Nanobody design against prefoldin subunit 1

The target was prefoldin subunit 1 from Brettanomyces, possibly a single domain of it.

Target sequence: MNNQLQSQKSDLQNANVVLSDLTIRNQLIDVSLKELQNSTNEVVWESCGKAFMKVGSKQYTTKLESEKKDNSNLINDVNKKKNYLETSINNTVDNMNKVLDRIEQAHQASA

Starting nanobody, numbered sequentially along the chain: EVQLQASGGGFVQPGGSLRLSCAASGAPGFPYTQGWFRQAPGKEREFVSAILVFFDGIHYYADSVKGRFTISRDNSKNTVYLQMNSLRAEDTATYYCAWPAGSFKHGTPAYWGQGTQVTVSS

Predicted starting complex, target first:
Amino acid sequence: MNNQLQSQKSDLQNANVVLSDLTIRNQLIDVSLKELQNSTNEVVWESCGKAFMKVGSKQYTTKLESEKKDNSNLINDVNKKKNYLETSINNTVDNMNKVLDRIEQAHQASA
Amino acid sequence: EVQLQASGGGFVQPGGSLRLSCAASGAPGFPYTQGWFRQAPGKEREFVSAILVFFDGIHYYADSVKGRFTISRDNSKNTVYLQMNSLRAEDTATYYCAWPAGSFKHGTPAYWGQGTQVTVSS
Repeated sequence: MNNQLQSQKSDLQNANVVLSDLTIRNQLIDVSLKELQNSTNEVVWESCGKAFMKVGSKQYTTKLESEKKDNSNLINDVNKKKNYLETSINNTVDNMNKVLDRIEQAHQASA
Repeated sequence: EVQLQASGGGFVQPGGSLRLSCAASGAPGFPYTQGWFRQAPGKEREFVSAILVFFDGIHYYADSVKGRFTISRDNSKNTVYLQMNSLRAEDTATYYCAWPAGSFKHGTPAYWGQGTQVTVSS
């Protein structure tokens, strides 16, 4: 297996990790948005590193919606690259199999 | 513990160039995005650039820096670079390395560097 195939397989694994993480993050955002819709509180507490900051409920809702949009755009970009990468890997494997078949045929012809 | 070490800031004349770097160490998990934000005195922190750290990189830039700044990454070192060319006075700010920057424009990255000062003045 050549270095290109190893790198491509590593990138595919990384893509799947990123897609899973972004999907989970958006699911958590959806839960938070539902809680904000059901709440009468005008302010909530947002984590800022090791501290919490008081923010308006509408302001926090807008932040979460923007974050979800950014995550979804990144998911789309990663999926496009993943599809291209899968095609490239399949072509590499197909070419390696053709080389192996020629070697096998040459070996049998000389026997 | 995650440590983000941003460096390469300094004083430069308009039209000049600087190269920032951010080395990350101690990071838990896979840092699939890294990015740069900046904050000038009295202004809100704003997004500058981000990179997806695989696929030979997917690069994102704020409109104000497109064509002048180039983000790149050394995948083996978890180090991100920001090449800043054709610098202008309005680029004067503290530049922050952020990681991971999953929602790099509007999200809250888990880690921020200390920042490095860039000053563009005659």

All structures and binding outcomes here were computed, and none was measured.

The starting nanobody was the first template, and candidate 1 made the swaps Y32→L and F55→A in it. In CDR1, Y32 had rested on target V18, D21 and L22, hydrogen-bonding to D21. In CDR2, F55 had covered target A15, V78, K81 and L85. Scoring placed the candidate far below the template in predicted binding. It could not be positioned reliably, plausibly because two large aromatic contacts were removed together.

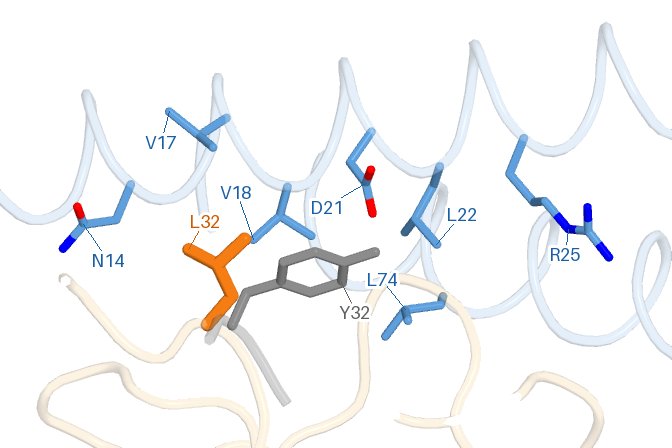
Y32→L near target V18, D21 and L22, with the old side chain gray, the new one orange and target residues blue. Here and below, any dashes link polar atoms that lie close in one sampled model; the text counts only contacts that most of the models share.

Candidate 2 combined L52→W, F55→D, I58→L and G107→A. L52 had grazed target L74 and V78, F55 had filled the patch around A15 and V78, I58 had lain against D77 and K81, and G107 had brushed E67. The swaps were predicted to make a much looser binder, with no dependable placement. A charge on F55's largely nonpolar patch was one possible cause among several.

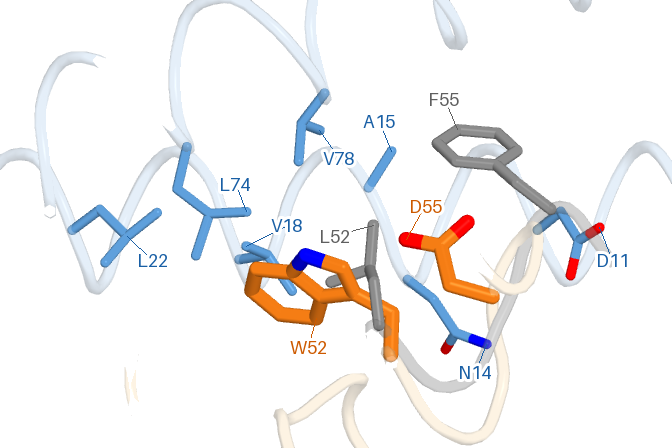
F55→D and L52→W, laid onto the template's pose, near target A15, V18, L74 and V78.

Candidate 3 tried L52→N and F55→W, where the leucine had skimmed target L74 and V78 and the phenylalanine had reached from A15 to L85. Assessed in the model, it badly underperformed the template, and its position was uncertain. Tryptophan may have been too bulky, or asparagine too polar for its greasy neighbours.

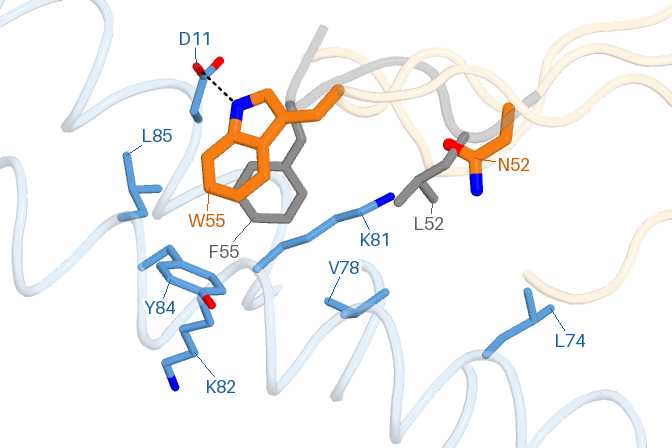
F55→W and L52→N near target L74, V78, K81 and L85.

Candidate 4 carried I58→T and, in CDR3, S103→R. I58 had leaned on target D77 and K81, and S103 on E67. Scoring put its predicted binding below the template's. No trustworthy pose emerged. Arginine might have complemented the nearby acids, but its bulk or the loss of isoleucine's nonpolar surface may have mattered more.

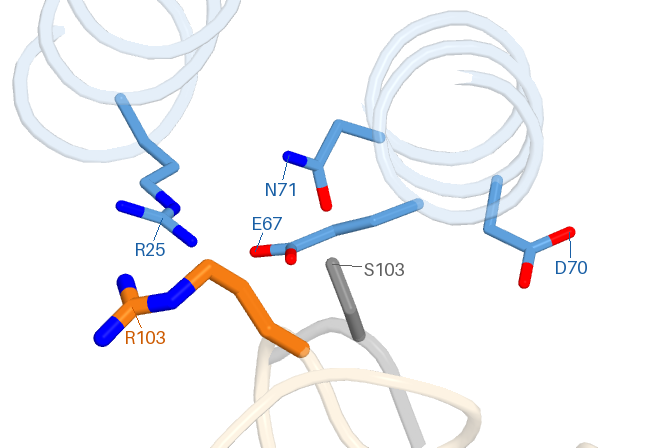
S103→R near target E67, D70 and N71.

Candidate 5 made F30→Q, Y32→F, L52→S and G102→S. F30 had touched target N14, V17 and V18, and Y32 had hydrogen-bonded to D21. L52 had lightly met L74 and V78, and G102 had done the same with N71 and L74. The computed result was a far looser binder without a settled pose. Losing nonpolar surface and the tyrosine hydroxyl could both have contributed.

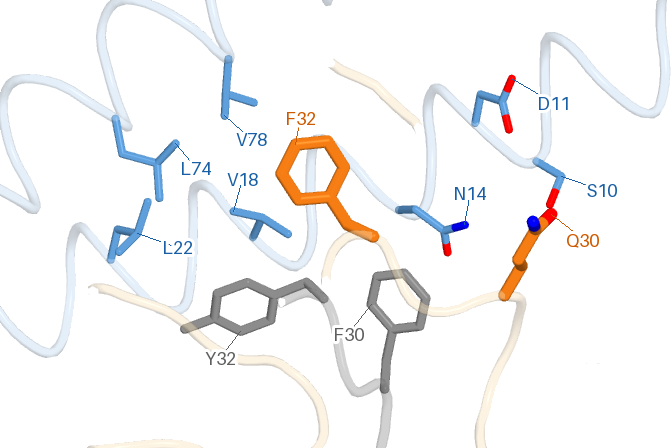
Y32→F and F30→Q near target N14, V18 and L22.

Candidate 6 changed CDR3 with S103→G, F104→Y, H106→T and T108→S. S103 had sat against target E67, and F104 had made no lasting contact. H106 had touched S66 and hydrogen-bonded to D70, while T108 had hydrogen-bonded to K63. The candidate outperformed the template in the prediction and replaced it.

The backbone of G103 now bonded to target N71. Y104 lay on D70 and L74, with a backbone hydrogen bond to D70 and another hydrogen bond to N73. T106 kept the S66 contact and S108 the K63 bond. Elsewhere, binder T33 met L74 and the K105 backbone bonded to D70, while F30, F54 and F55 lost N14, A15 and L85, respectively. The loop seemed to have settled better against the helix, though no single swap could take the credit.

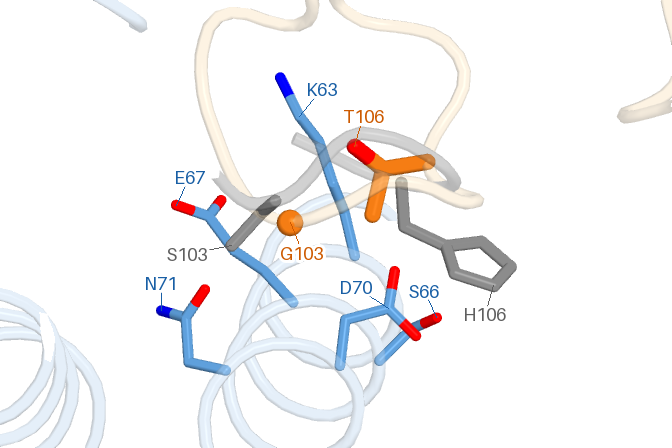
H106→T and S103→G near target S66, E67, D70 and N71.

Candidate 7 introduced G103→N and K105→H, at residues whose backbones had bonded to target N71 and D70, respectively. Scoring predicted binding far below the new template's, and the pose was unreliable. A side chain at 103 may have disturbed the loop, and histidine would have offered the acidic surface less positive charge.

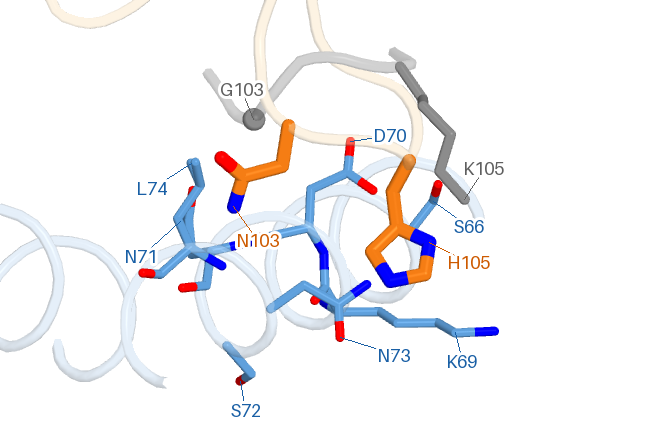
G103→N and K105→H, laid onto the template's pose, near target D70 and N71.

Candidate 8 paired F30→L with G103→L. F30 by then had no persistent contact, while G103 had its backbone bond to target N71. The pair was expected to loosen binding greatly, and no convincing placement was found. Crowding at 103 again seemed possible, although the F30 swap could not be excluded.

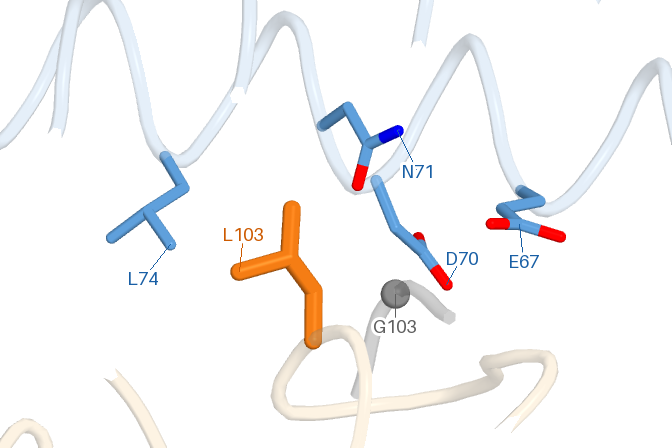
G103→L near target E67, D70 and N71.

Candidate 9 made F30→Y, D56→E, Y104→I and S108→G. F30 had been free of stable contacts, and D56 had grazed target K81. Y104 had engaged D70, N73 and L74, and S108 had bonded to K63. As modelled, it underperformed the template. Y30 only brushed D21, E56 and G108 held nothing consistently, I104 kept just L74, and binder T33 lost L74. The missing CDR3 hydrogen bonds were a likely cost.

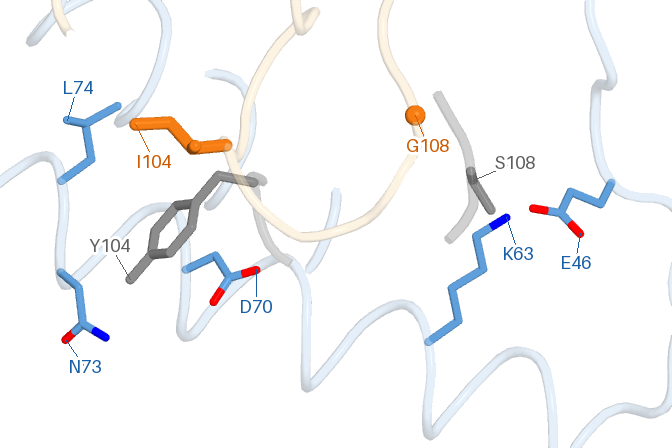
Y104→I and S108→G near target K63, D70, N73 and L74.

Candidate 10 tried F54→S and F55→T. F54 had rested on target V18, and F55 on D11, N14, A15, V78 and K81. Scoring left it far beneath the template in predicted binding, with its placement unresolved. Small polar side chains probably could not cover the surface that the rings had buried.

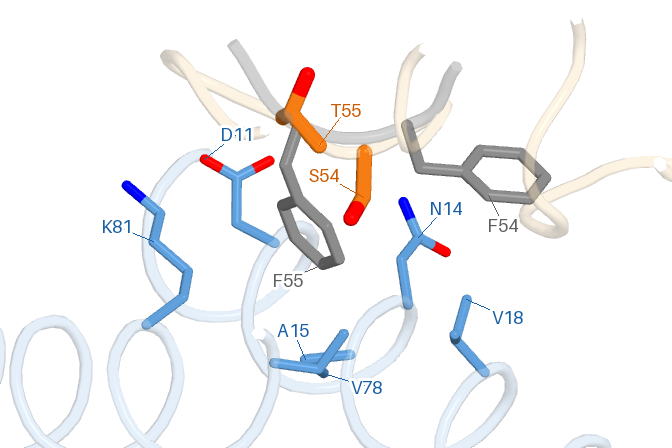
F55→T and F54→S near target A15, V18, V78 and K81.

Candidate 11 carried G57→D and A101→S. G57 had lacked a regular contact, and the A101 backbone had hydrogen-bonded to target R25. The swaps were predicted to make a tighter binder, which became the template. D57 formed a salt bridge with target K81, while S101 only skimmed R25. The new charge pair was the likelier reason, though it was not tested alone.

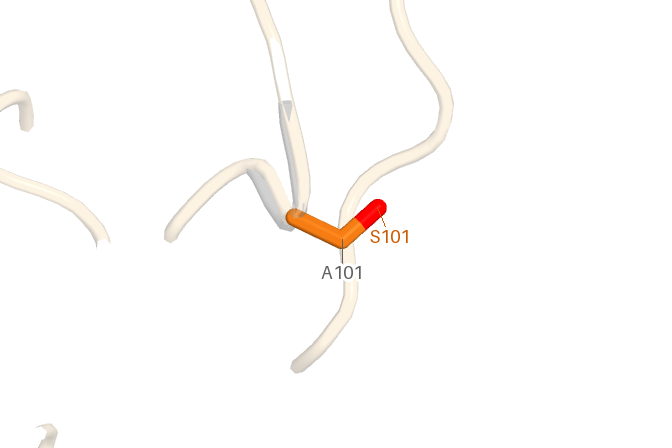
A101→S, with no target residue close enough to be drawn.

Candidate 12 made S101→G and Y104→E. S101 had been in slight contact with target R25, and Y104 had lain on D70 and L74 and bonded to N73. Assessed computationally, it fell far short of the template and gave no credible pose. Glutamate would have removed the ring and put a negative charge beside D70, probably a poor match.

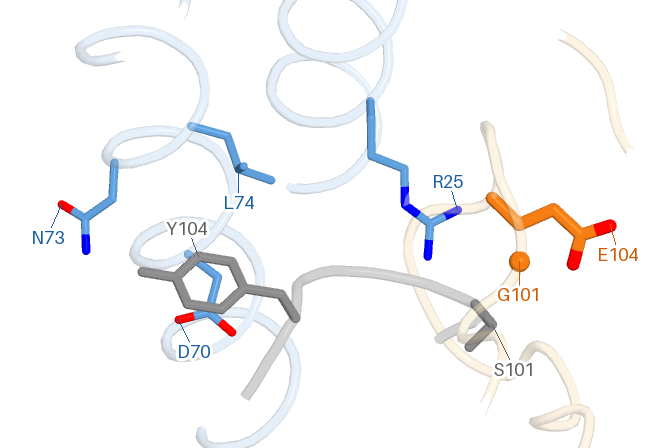
Y104→E and S101→G, laid onto the template's pose, near target R25, D70, N73 and L74.

Candidate 13 combined K105→R and P109→G. K105 had lain against target D70 and bonded to it through the backbone, while P109 had no sustained contact. Scoring placed its predicted binding above the template's, and both swaps were carried forward. R105 kept lysine's contacts and added a salt bridge to D70, while G109 stayed off the target. Binder F30 gained D21, L22 and R25, and T106 lost S66. Arginine's guanidinium suits a carboxylate, but a more flexible loop may also have helped.

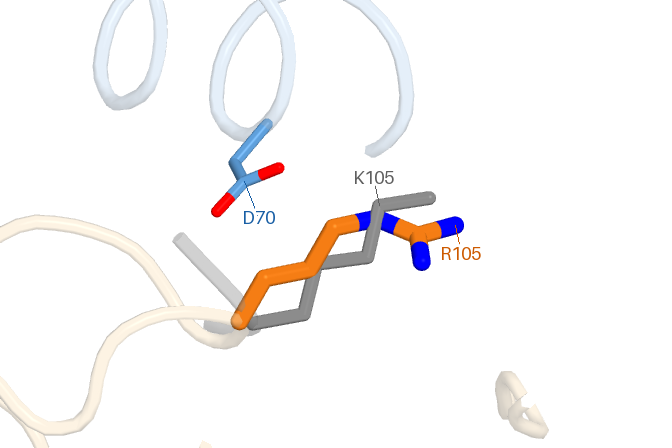
K105→R beside target D70.

Candidate 14 tried R105→G and S108→G. R105 had held target D70 by its salt bridge and backbone, and S108 had bonded to K63. A much looser binder was predicted, with no secure placement. The swaps removed polar anchors and may have left CDR3 too mobile.

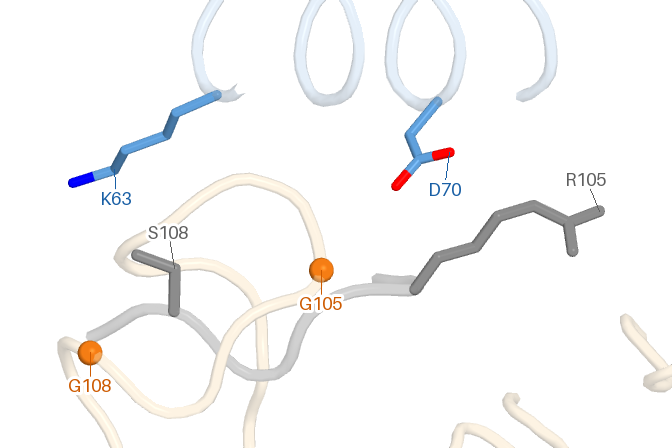
R105→G and S108→G, laid onto the template's pose, near target K63 and D70.

Candidate 15 made L52→I and G103→S. L52 had grazed target L74 and V78, and G103 now only brushed E67 and D70. In the model it greatly underperformed the template. I52 rested on L74, S103 rested on E67, and the S101 backbone bonded to R25, but F30 lost L22 and Y104 lost its bond to N73. Either swap might have shifted the loops, though the contacts did not readily explain so large a drop.

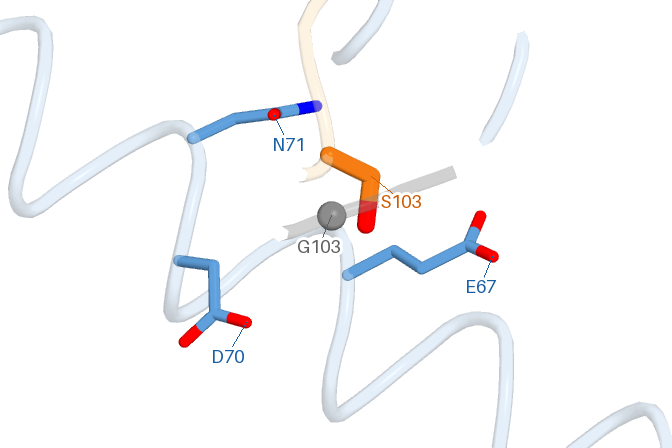
G103→S near target E67, D70 and N71.

Candidate 16 carried D57→G and Y104→F. D57 had paired with target K81, and Y104 had engaged D70, L74 and N73. Scoring put it far below the template in expected binding. G57 made no lasting contact, and F104 kept D70 and L74 but lacked the N73 bond. Both polar losses probably counted.

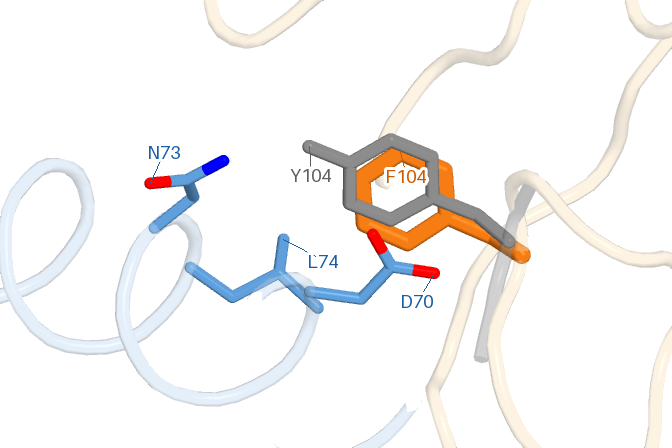
Y104→F near target D70, N73 and L74.

Candidate 17 paired F54→W with Y104→F. F54 had touched target N14 and V18, and Y104 had bonded to N73 while lying on D70 and L74. The swaps were predicted to make a far looser binder. W54 kept the same partners, and F104 again lacked the N73 bond. Binder S101 and S108 gained bonds to R25 and E67, respectively, while F30 lost L22. The repeated drop pointed to the tyrosine hydroxyl, although Y104→F was never tested alone.

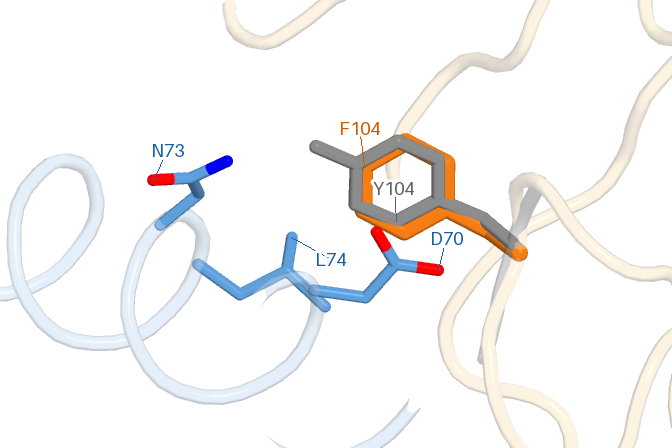
Y104→F beside target N73, D70 and L74.

Candidate 13 was the best overall, predicted to bind far better than the starting nanobody and with a confidently modelled interface. It carried G57→D, A101→S, S103→G, F104→Y, K105→R, H106→T, T108→S and P109→G.

Final sequence: EVQLQASGGGFVQPGGSLRLSCAASGAPGFPYTQGWFRQAPGKEREFVSAILVFFDDIHYYADSVKGRFTISRDNSKNTVYLQMNSLRAEDTATYYCAWPSGGYRTGSGAYWGQGTQVTVSS

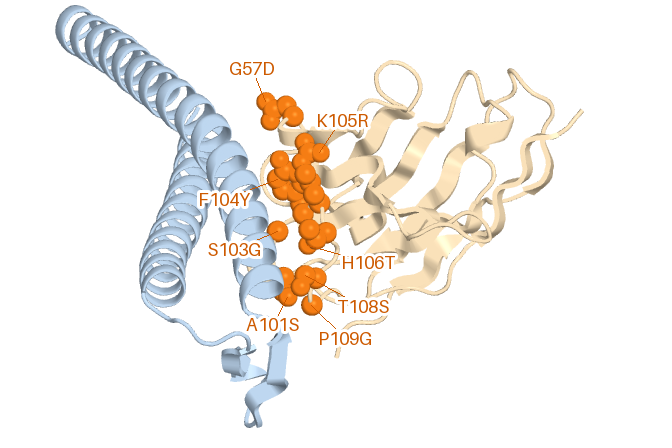
The final complex, with the target pale blue, the binder pale orange and side chains that differ from the start as orange spheres.

Overall, the predictions favored aromatic cover of this target's helices, with matched polar groups nearby. Binder F30, Y32, F54 and F55 covered the stretch from target D11 to R25, with Y32 bonding to D21 and F55 also reaching K81 and L85. Binder T33, I58 and Y60 covered target L74, D77 and V78 between them, with Y60 bonding to N73 and D77. The favored additions were an acid at 57 for target K81, arginine at 105 for D70 and tyrosine at 104 for L74 and N73, along with glycine at 103 and a retained hydroxyl at 108 for K63.

The predictions disfavored replacing Y32, L52, F54 or F55, adding a side chain at 103, putting an acid or a residue without the hydroxyl at 104, and stripping the side chains that held target K63, D70 and K81. Because every candidate combined swaps, these preferences remained inferences about individual positions.